Engineer: The target is a DUF3224 domain-containing protein from Micromonosporaceae. The binder is a nanobody, numbered sequentially rather than by an antibody scheme.

Target: MTERATGTFTTAFEPLTSDDETIGRMRVRKTISGDLTGSGVAEMMSVGTAVEGSAGYVAIDRITGTLGGRQGSFVLQHFGLMARGQGTLTVSVVPDSGTGELTGLTGFFDIVNENGVHTYTFDYELS

Starting binder: QVQLVESGGGLVQPGRSLRLSCAASGYTGNPTYMAWYRQAPGKQRELVASIFLPDDINYADSVKGRFTISRDNGKNTVYLQMNSLKPEDTAVYYCNVNSANYWGQGTQVTVSS

Modelled complex:
């Protein structure tokens, strides 16, 4: 059965070294509240272009915490593109990355950033 | 060669304002991350404000409501508007762009009666 978790998170960006000045490299730390409560640590690479509103990023994001009363960890993969202001974002649970009570977790995050608030909807299943 | 130049620091009385600027040169595209950090004597460097494109803006709790970060995409310049300055805002302010490799030399802000 697909279940839904909602909540908010905050982010803290920590720059990392990069050999290419056009590639942003960041560690992103998250504090997560709501139906998923816990923390996340991600490593992200990103690039902007000479065309305003065109950019891309990828990230691997390890989450540790409690989801609907179940304790464990899992990994998210982010794939984001923006083409002249039009964006797409896919955030998926890496297959078989769940641990503890989250073993067998699958699902997708939807993330909305409005007025400085990062809101998530996580549609997930446990097998 | 990437260069970052901060400006706008100075000595001001509490309650006054300053506007910091950081001009980034040597980039061939638009940076994805631009930020202001500060370091007071005997303390670790801390984030003050950041922008991650397109619109992910973050502030330290201690400056929310008083400081505003902005950027000029056409000039690769990031600004920090600092209102209602307090003695605890005294620090060297550094800008950072894209990665840990590139930091400016810093600009001193001193808030003192």

What is the site like?

Analyst: Target strands carry F13, P15, M26, S46, M82 and H118, bordered by loops holding L16, E21 and T49. No experiment stands behind these structures or outcomes; all are computed predictions.

Engineer: The starting binder is our template. Would G to S at position 29, F to E at 52 and N to V at 98 make it bind weaker or stronger?

Analyst: Weaker, by prediction. In CDR1, S29 gains contact with target T49. In CDR2, E52 keeps target F13 but loses M44 and S46. In CDR3, V98 gives up hydrogen bonds to the backbone of target E21 and R25. The three effects can't be separated.

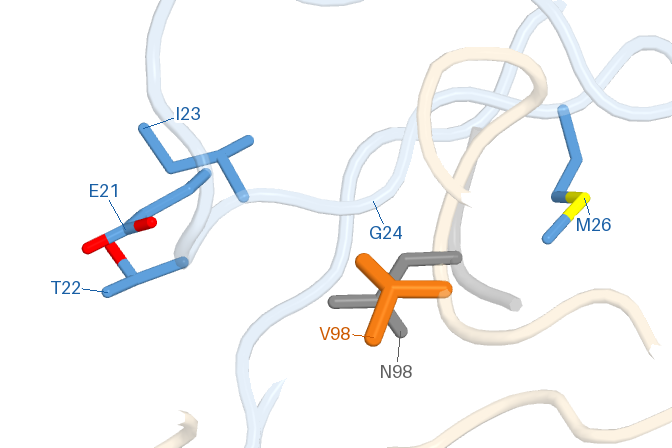
N to V at position 98 near target E21, G24 and M26, with the old side chain gray, the new one orange and the target blue. Each close-up shows one of several predicted models, with close polar atoms joined by dashes; some don't hold up in repeat predictions, and the text doesn't count them.

Engineer: Which direction does affinity move with D to S at position 56 and A to V at 100?

Analyst: Downward, in the prediction. Binder D56 lies against target F13 and hydrogen-bonds to H118, while the shorter serine hardly reaches either. V100 keeps alanine's contacts with target P15, L16 and T17, so position 56 is the likelier cause.

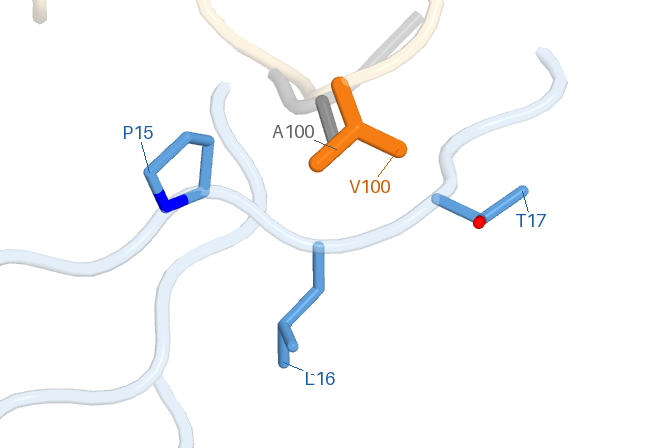
A to V at position 100, with target P15, L16 and T17.

Engineer: What would you anticipate from T to I at position 28?

Analyst: Essentially no predicted change. Both side chains only graze target T22, so the extra hydrophobic surface probably has little to cover.

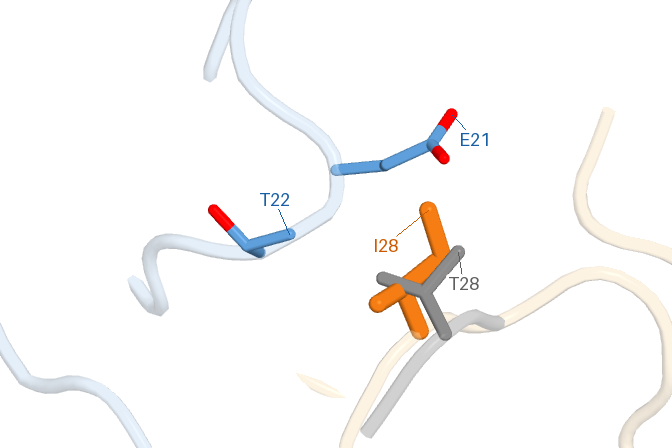
T to I at position 28, with target E21 and T22.

Engineer: Weaker or stronger: T to L at position 28, D to Y at 55 and A to Q at 100?

Analyst: Neither, as modelled. Binder L28 stays peripheral, and Y55 finds no lasting partner. Q100 loses target T17 but keeps the backbone hydrogen bond to L16, which needs no particular side chain.

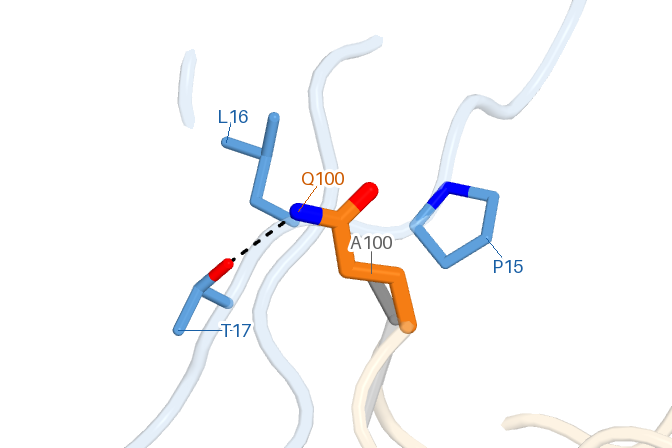
A to Q at position 100, with target P15, L16 and T17.

Engineer: Do Y to P at position 33 and S to P at 99 leave affinity intact?

Analyst: No, predicted affinity drops sharply, and the design has no reliable placement on the target. Binder Y33 normally rests on target F13 and M26, while S99 sits between two residues that pair with the target's backbone. Proline restricts the chain and lacks an amide hydrogen, so either edit could distort its loop.

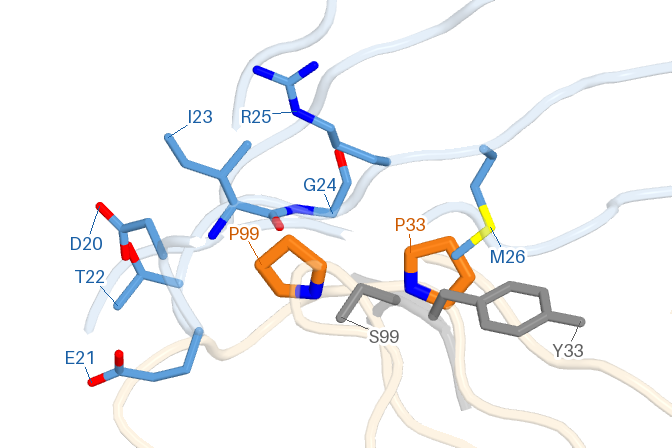
Y to P at position 33 and S to P at 99, laid onto the template's pose, with target D20 through M26.

Engineer: Would F to S at position 52 alone bind weaker or stronger?

Analyst: Probably neither; the predictions are roughly equal. The ring covers target F13, M44 and S46, whereas serine only brushes F13. That packing looks dispensable here, though the contacts don't say why.

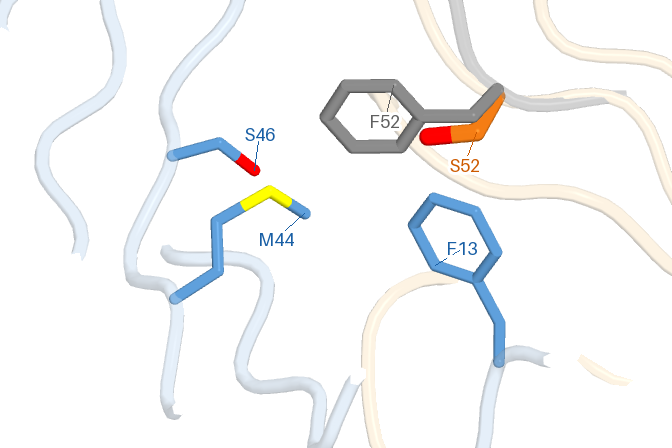
F to S at position 52, with target F13, M44 and S46.

Engineer: Which way does affinity move with N to T at position 98?

Analyst: Nowhere; the computed affinity stays put. Threonine loses the hydrogen bonds to target E21 and R25 and sits loosely along I23 to M26, while binder N58 gains a bond to target H118. Asparagine's bonds are evidently not essential in this template.

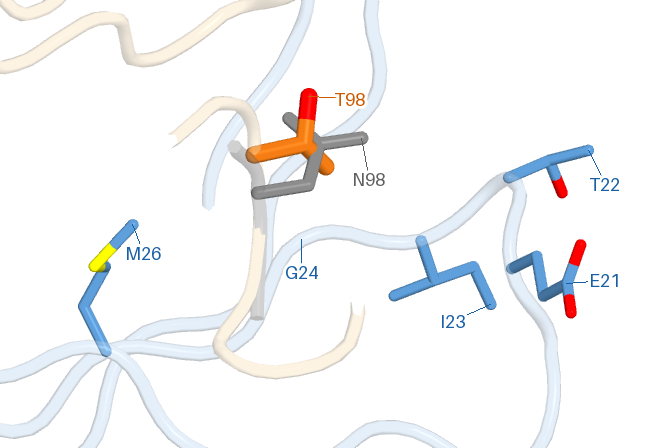
N to T at position 98, with target E21, G24 and M26.

Engineer: What would you expect from D to Q at position 55 and N to E at 58?

Analyst: A predicted improvement, and this design becomes the template. Binder D55 only skims target N113, but Q55 hydrogen-bonds to the backbone of N115 and G116. E58 trades a bond to target T11 for packing on A12 and a bond to the F13 backbone. Longer reach may help at either position.

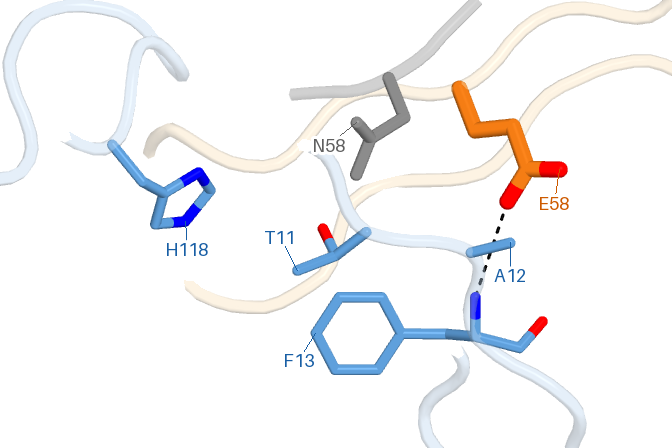
N to E at position 58, with target T11, A12, F13 and H118.

Engineer: Weaker or stronger: G to M at position 29, Q to Y at 55 and D to H at 56?

Analyst: Weaker, the prediction says. Binder M29 settles on target T49 and A50, but Y55 exchanges its backbone bonds for contact with target M82. H56 keeps target F13 and H118 and switches a hydrogen bond from N113 to T11. The lost bonds or lost negative charge may outweigh the added packing.

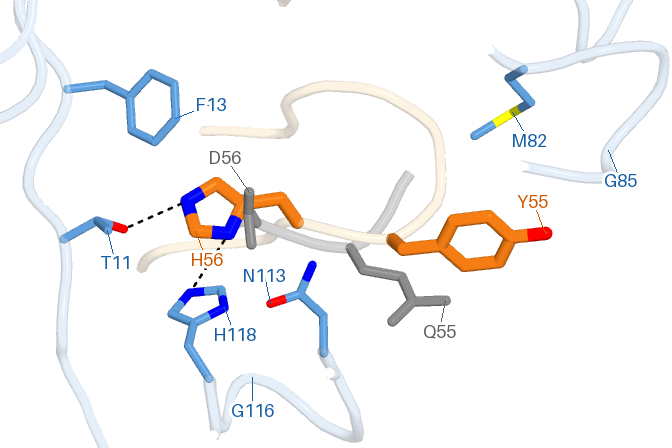
Q to Y at position 55 and D to H at 56, with target T11, F13, M82, N113, G116 and H118.

Engineer: Is affinity intact after N to A at position 30, F to L at 52 and N to E at 101?

Analyst: No, modelled affinity drops. Binder A30 keeps the backbone pairing with target T49 but loses a second hydrogen bond there. L52 loses target S46, and E101 loses the bond to the S18 backbone. Since serine is tolerated at 52, I suspect the asparagine edits.

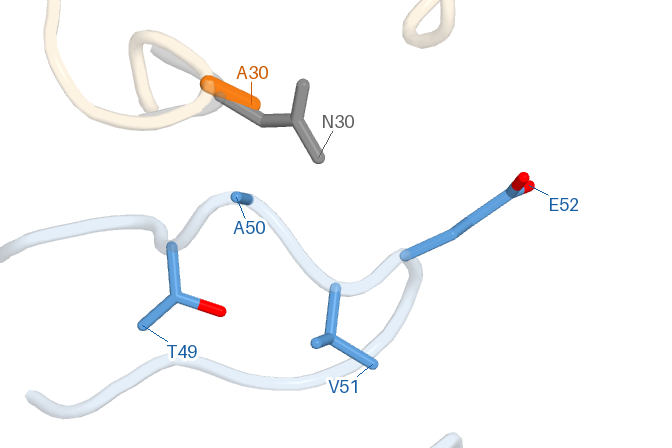
N to A at position 30, with target T49, A50, V51 and E52.

Engineer: Would N to G at position 98 bind weaker or stronger?

Analyst: Much weaker, by prediction. In this template, N98 hydrogen-bonds to the backbone of target E21, T22 and R25 and lies against I23 and G24. Glycine keeps almost none of that, and its flexibility may loosen CDR3.

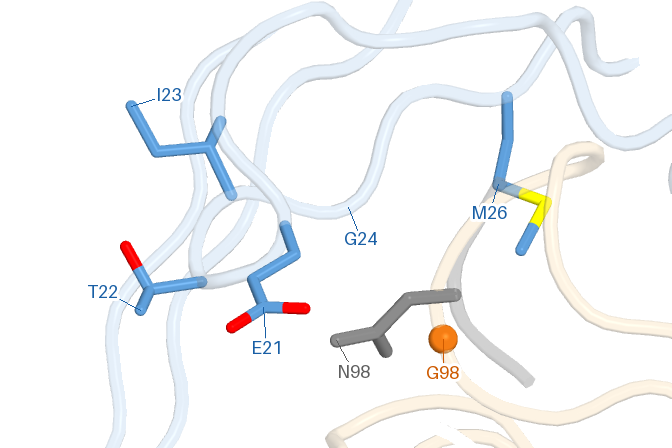
N to G at position 98, with target E21, T22, I23 and G24.

Engineer: Where does affinity go with N to I at position 98?

Analyst: Downward in the model, though less than with glycine. Isoleucine makes only glancing contact with the same target stretch and loses the bonds. Given threonine's tolerance in the earlier template, a small polar side chain seems to suit this exposed backbone.

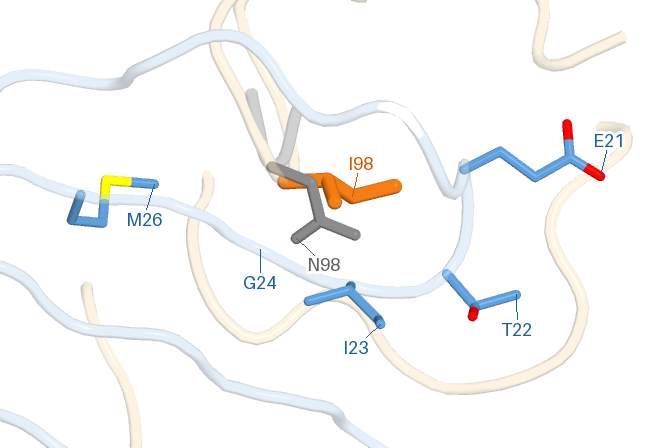
N to I at position 98, with target E21, T22, I23 and G24.

Engineer: What do you anticipate from Y to F at position 33?

Analyst: A predicted decline. Without the hydroxyl, the ring keeps target F13 and M26 but loses P15. Binder E58 also loses its hold on target A12 and F13, while framework Y37 bonds to the F13 backbone instead.

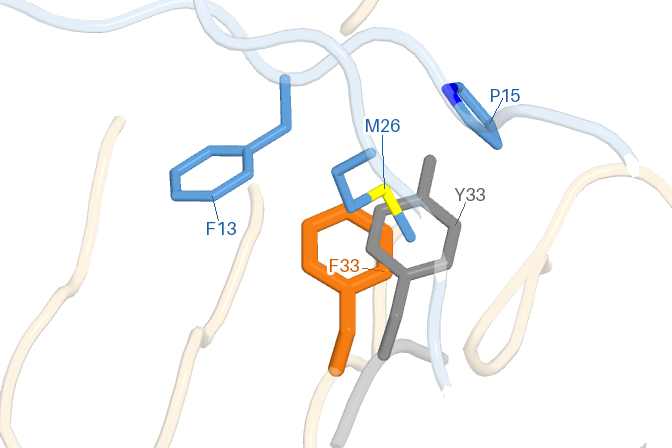
Y to F at position 33, with target F13, P15 and M26.

Engineer: Weaker or stronger: Y to V at position 33?

Analyst: Stronger, as computed, so V33 joins the template. Valine also keeps target F13 and M26, with much the same shifts at binder Y37 and E58, so those can't explain the difference from phenylalanine. Framework L47 now reaches target A12. Perhaps a compact side chain lets the surfaces sit closer.

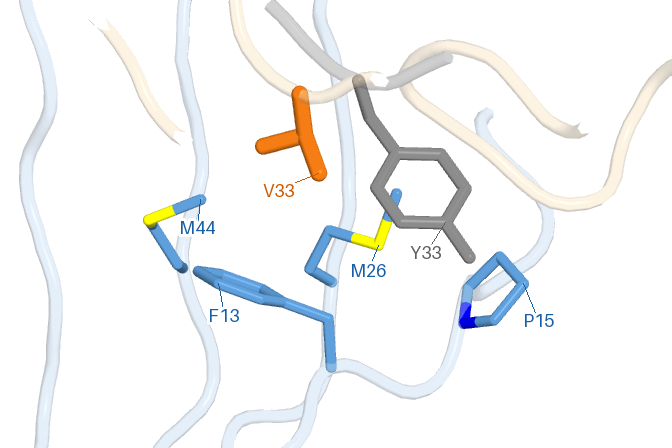
Y to V at position 33, with target F13, P15, M26 and M44.

Engineer: Do V to Y at position 33 and P to R at 54 leave affinity intact?

Analyst: No, predicted affinity falls. Binder R54 swaps packing on target M82 for a salt bridge with target E52. Y33 regains target P15, but binder Y37 and L47 lose their contacts with target F13 and A12. Restoring tyrosine could explain the decline by itself, so arginine's effect is unclear.

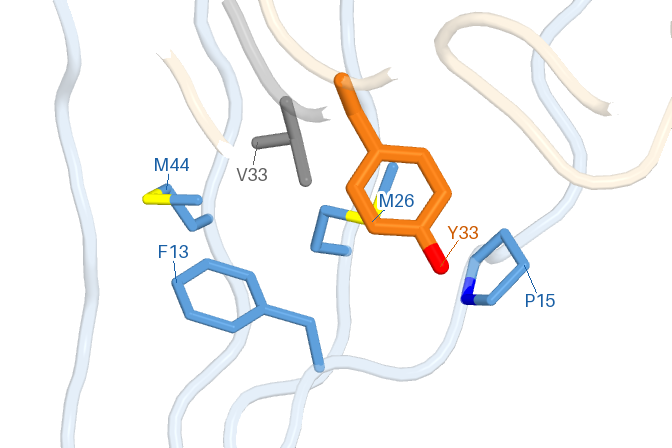
V to Y at position 33, with target F13, P15, M26 and M44.

Engineer: Would T to V at position 32, P to L at 54 and Q to D at 55 bind weaker or stronger?

Analyst: Stronger, most likely, and this prediction makes it the template. Binder V32 gives up a hydrogen bond to target S46 but still lies against S46 and V47. L54 covers target G53 and M82, and binder L53 joins it on M82. Position 55 only grazes target N113 before and after. Better hydrophobic packing is plausible, but no edit is isolated.

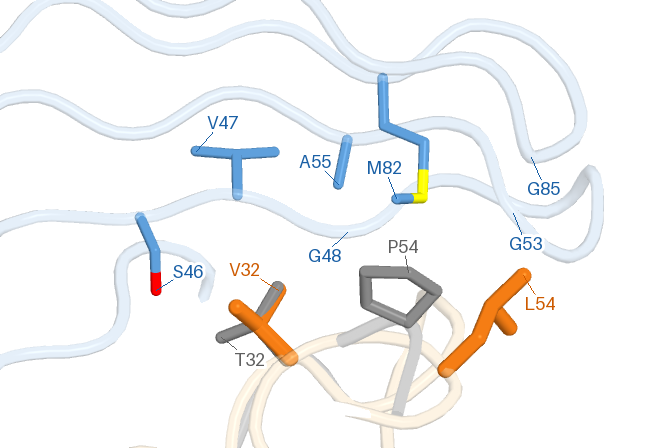
T to V at position 32 and P to L at 54, with target S46, V47, G53 and M82.

Engineer: Which design is best overall?

Analyst: That last one, predicted to bind far better than the start, with a confidently modelled interface. It carries V32, V33, L54 and E58, the glutamate now hydrogen-bonding to target H118.

Final binder: QVQLVESGGGLVQPGRSLRLSCAASGYTGNPVVMAWYRQAPGKQRELVASIFLLDDIEYADSVKGRFTISRDNGKNTVYLQMNSLKPEDTAVYYCNVNSANYWGQGTQVTVSS

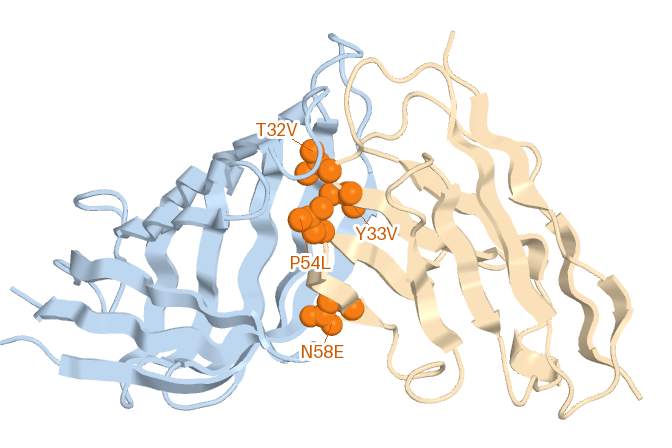
The final complex, with the target pale blue, the binder pale orange and side chains that differ from the start as orange spheres.

Engineer: What does this target want from a binder?

Analyst: The predictions favor nonpolar packing bordered by hydrogen bonds. The clearest gain is valine at binder position 33, against target F13 and M26. With less certainty, they favor V32 on target S46 and V47, L54 on M82, and acidic residues at 56 and 58 near H118. Binder N30, Y37, N98, A100 and N101 bond to the target's backbone, and position 98 appears to want a small polar side chain. Positions 28 and 52 show some tolerance. The predictions argue against phenylalanine at 33, glycine or isoleucine at 98, and prolines at 33 and 99 together.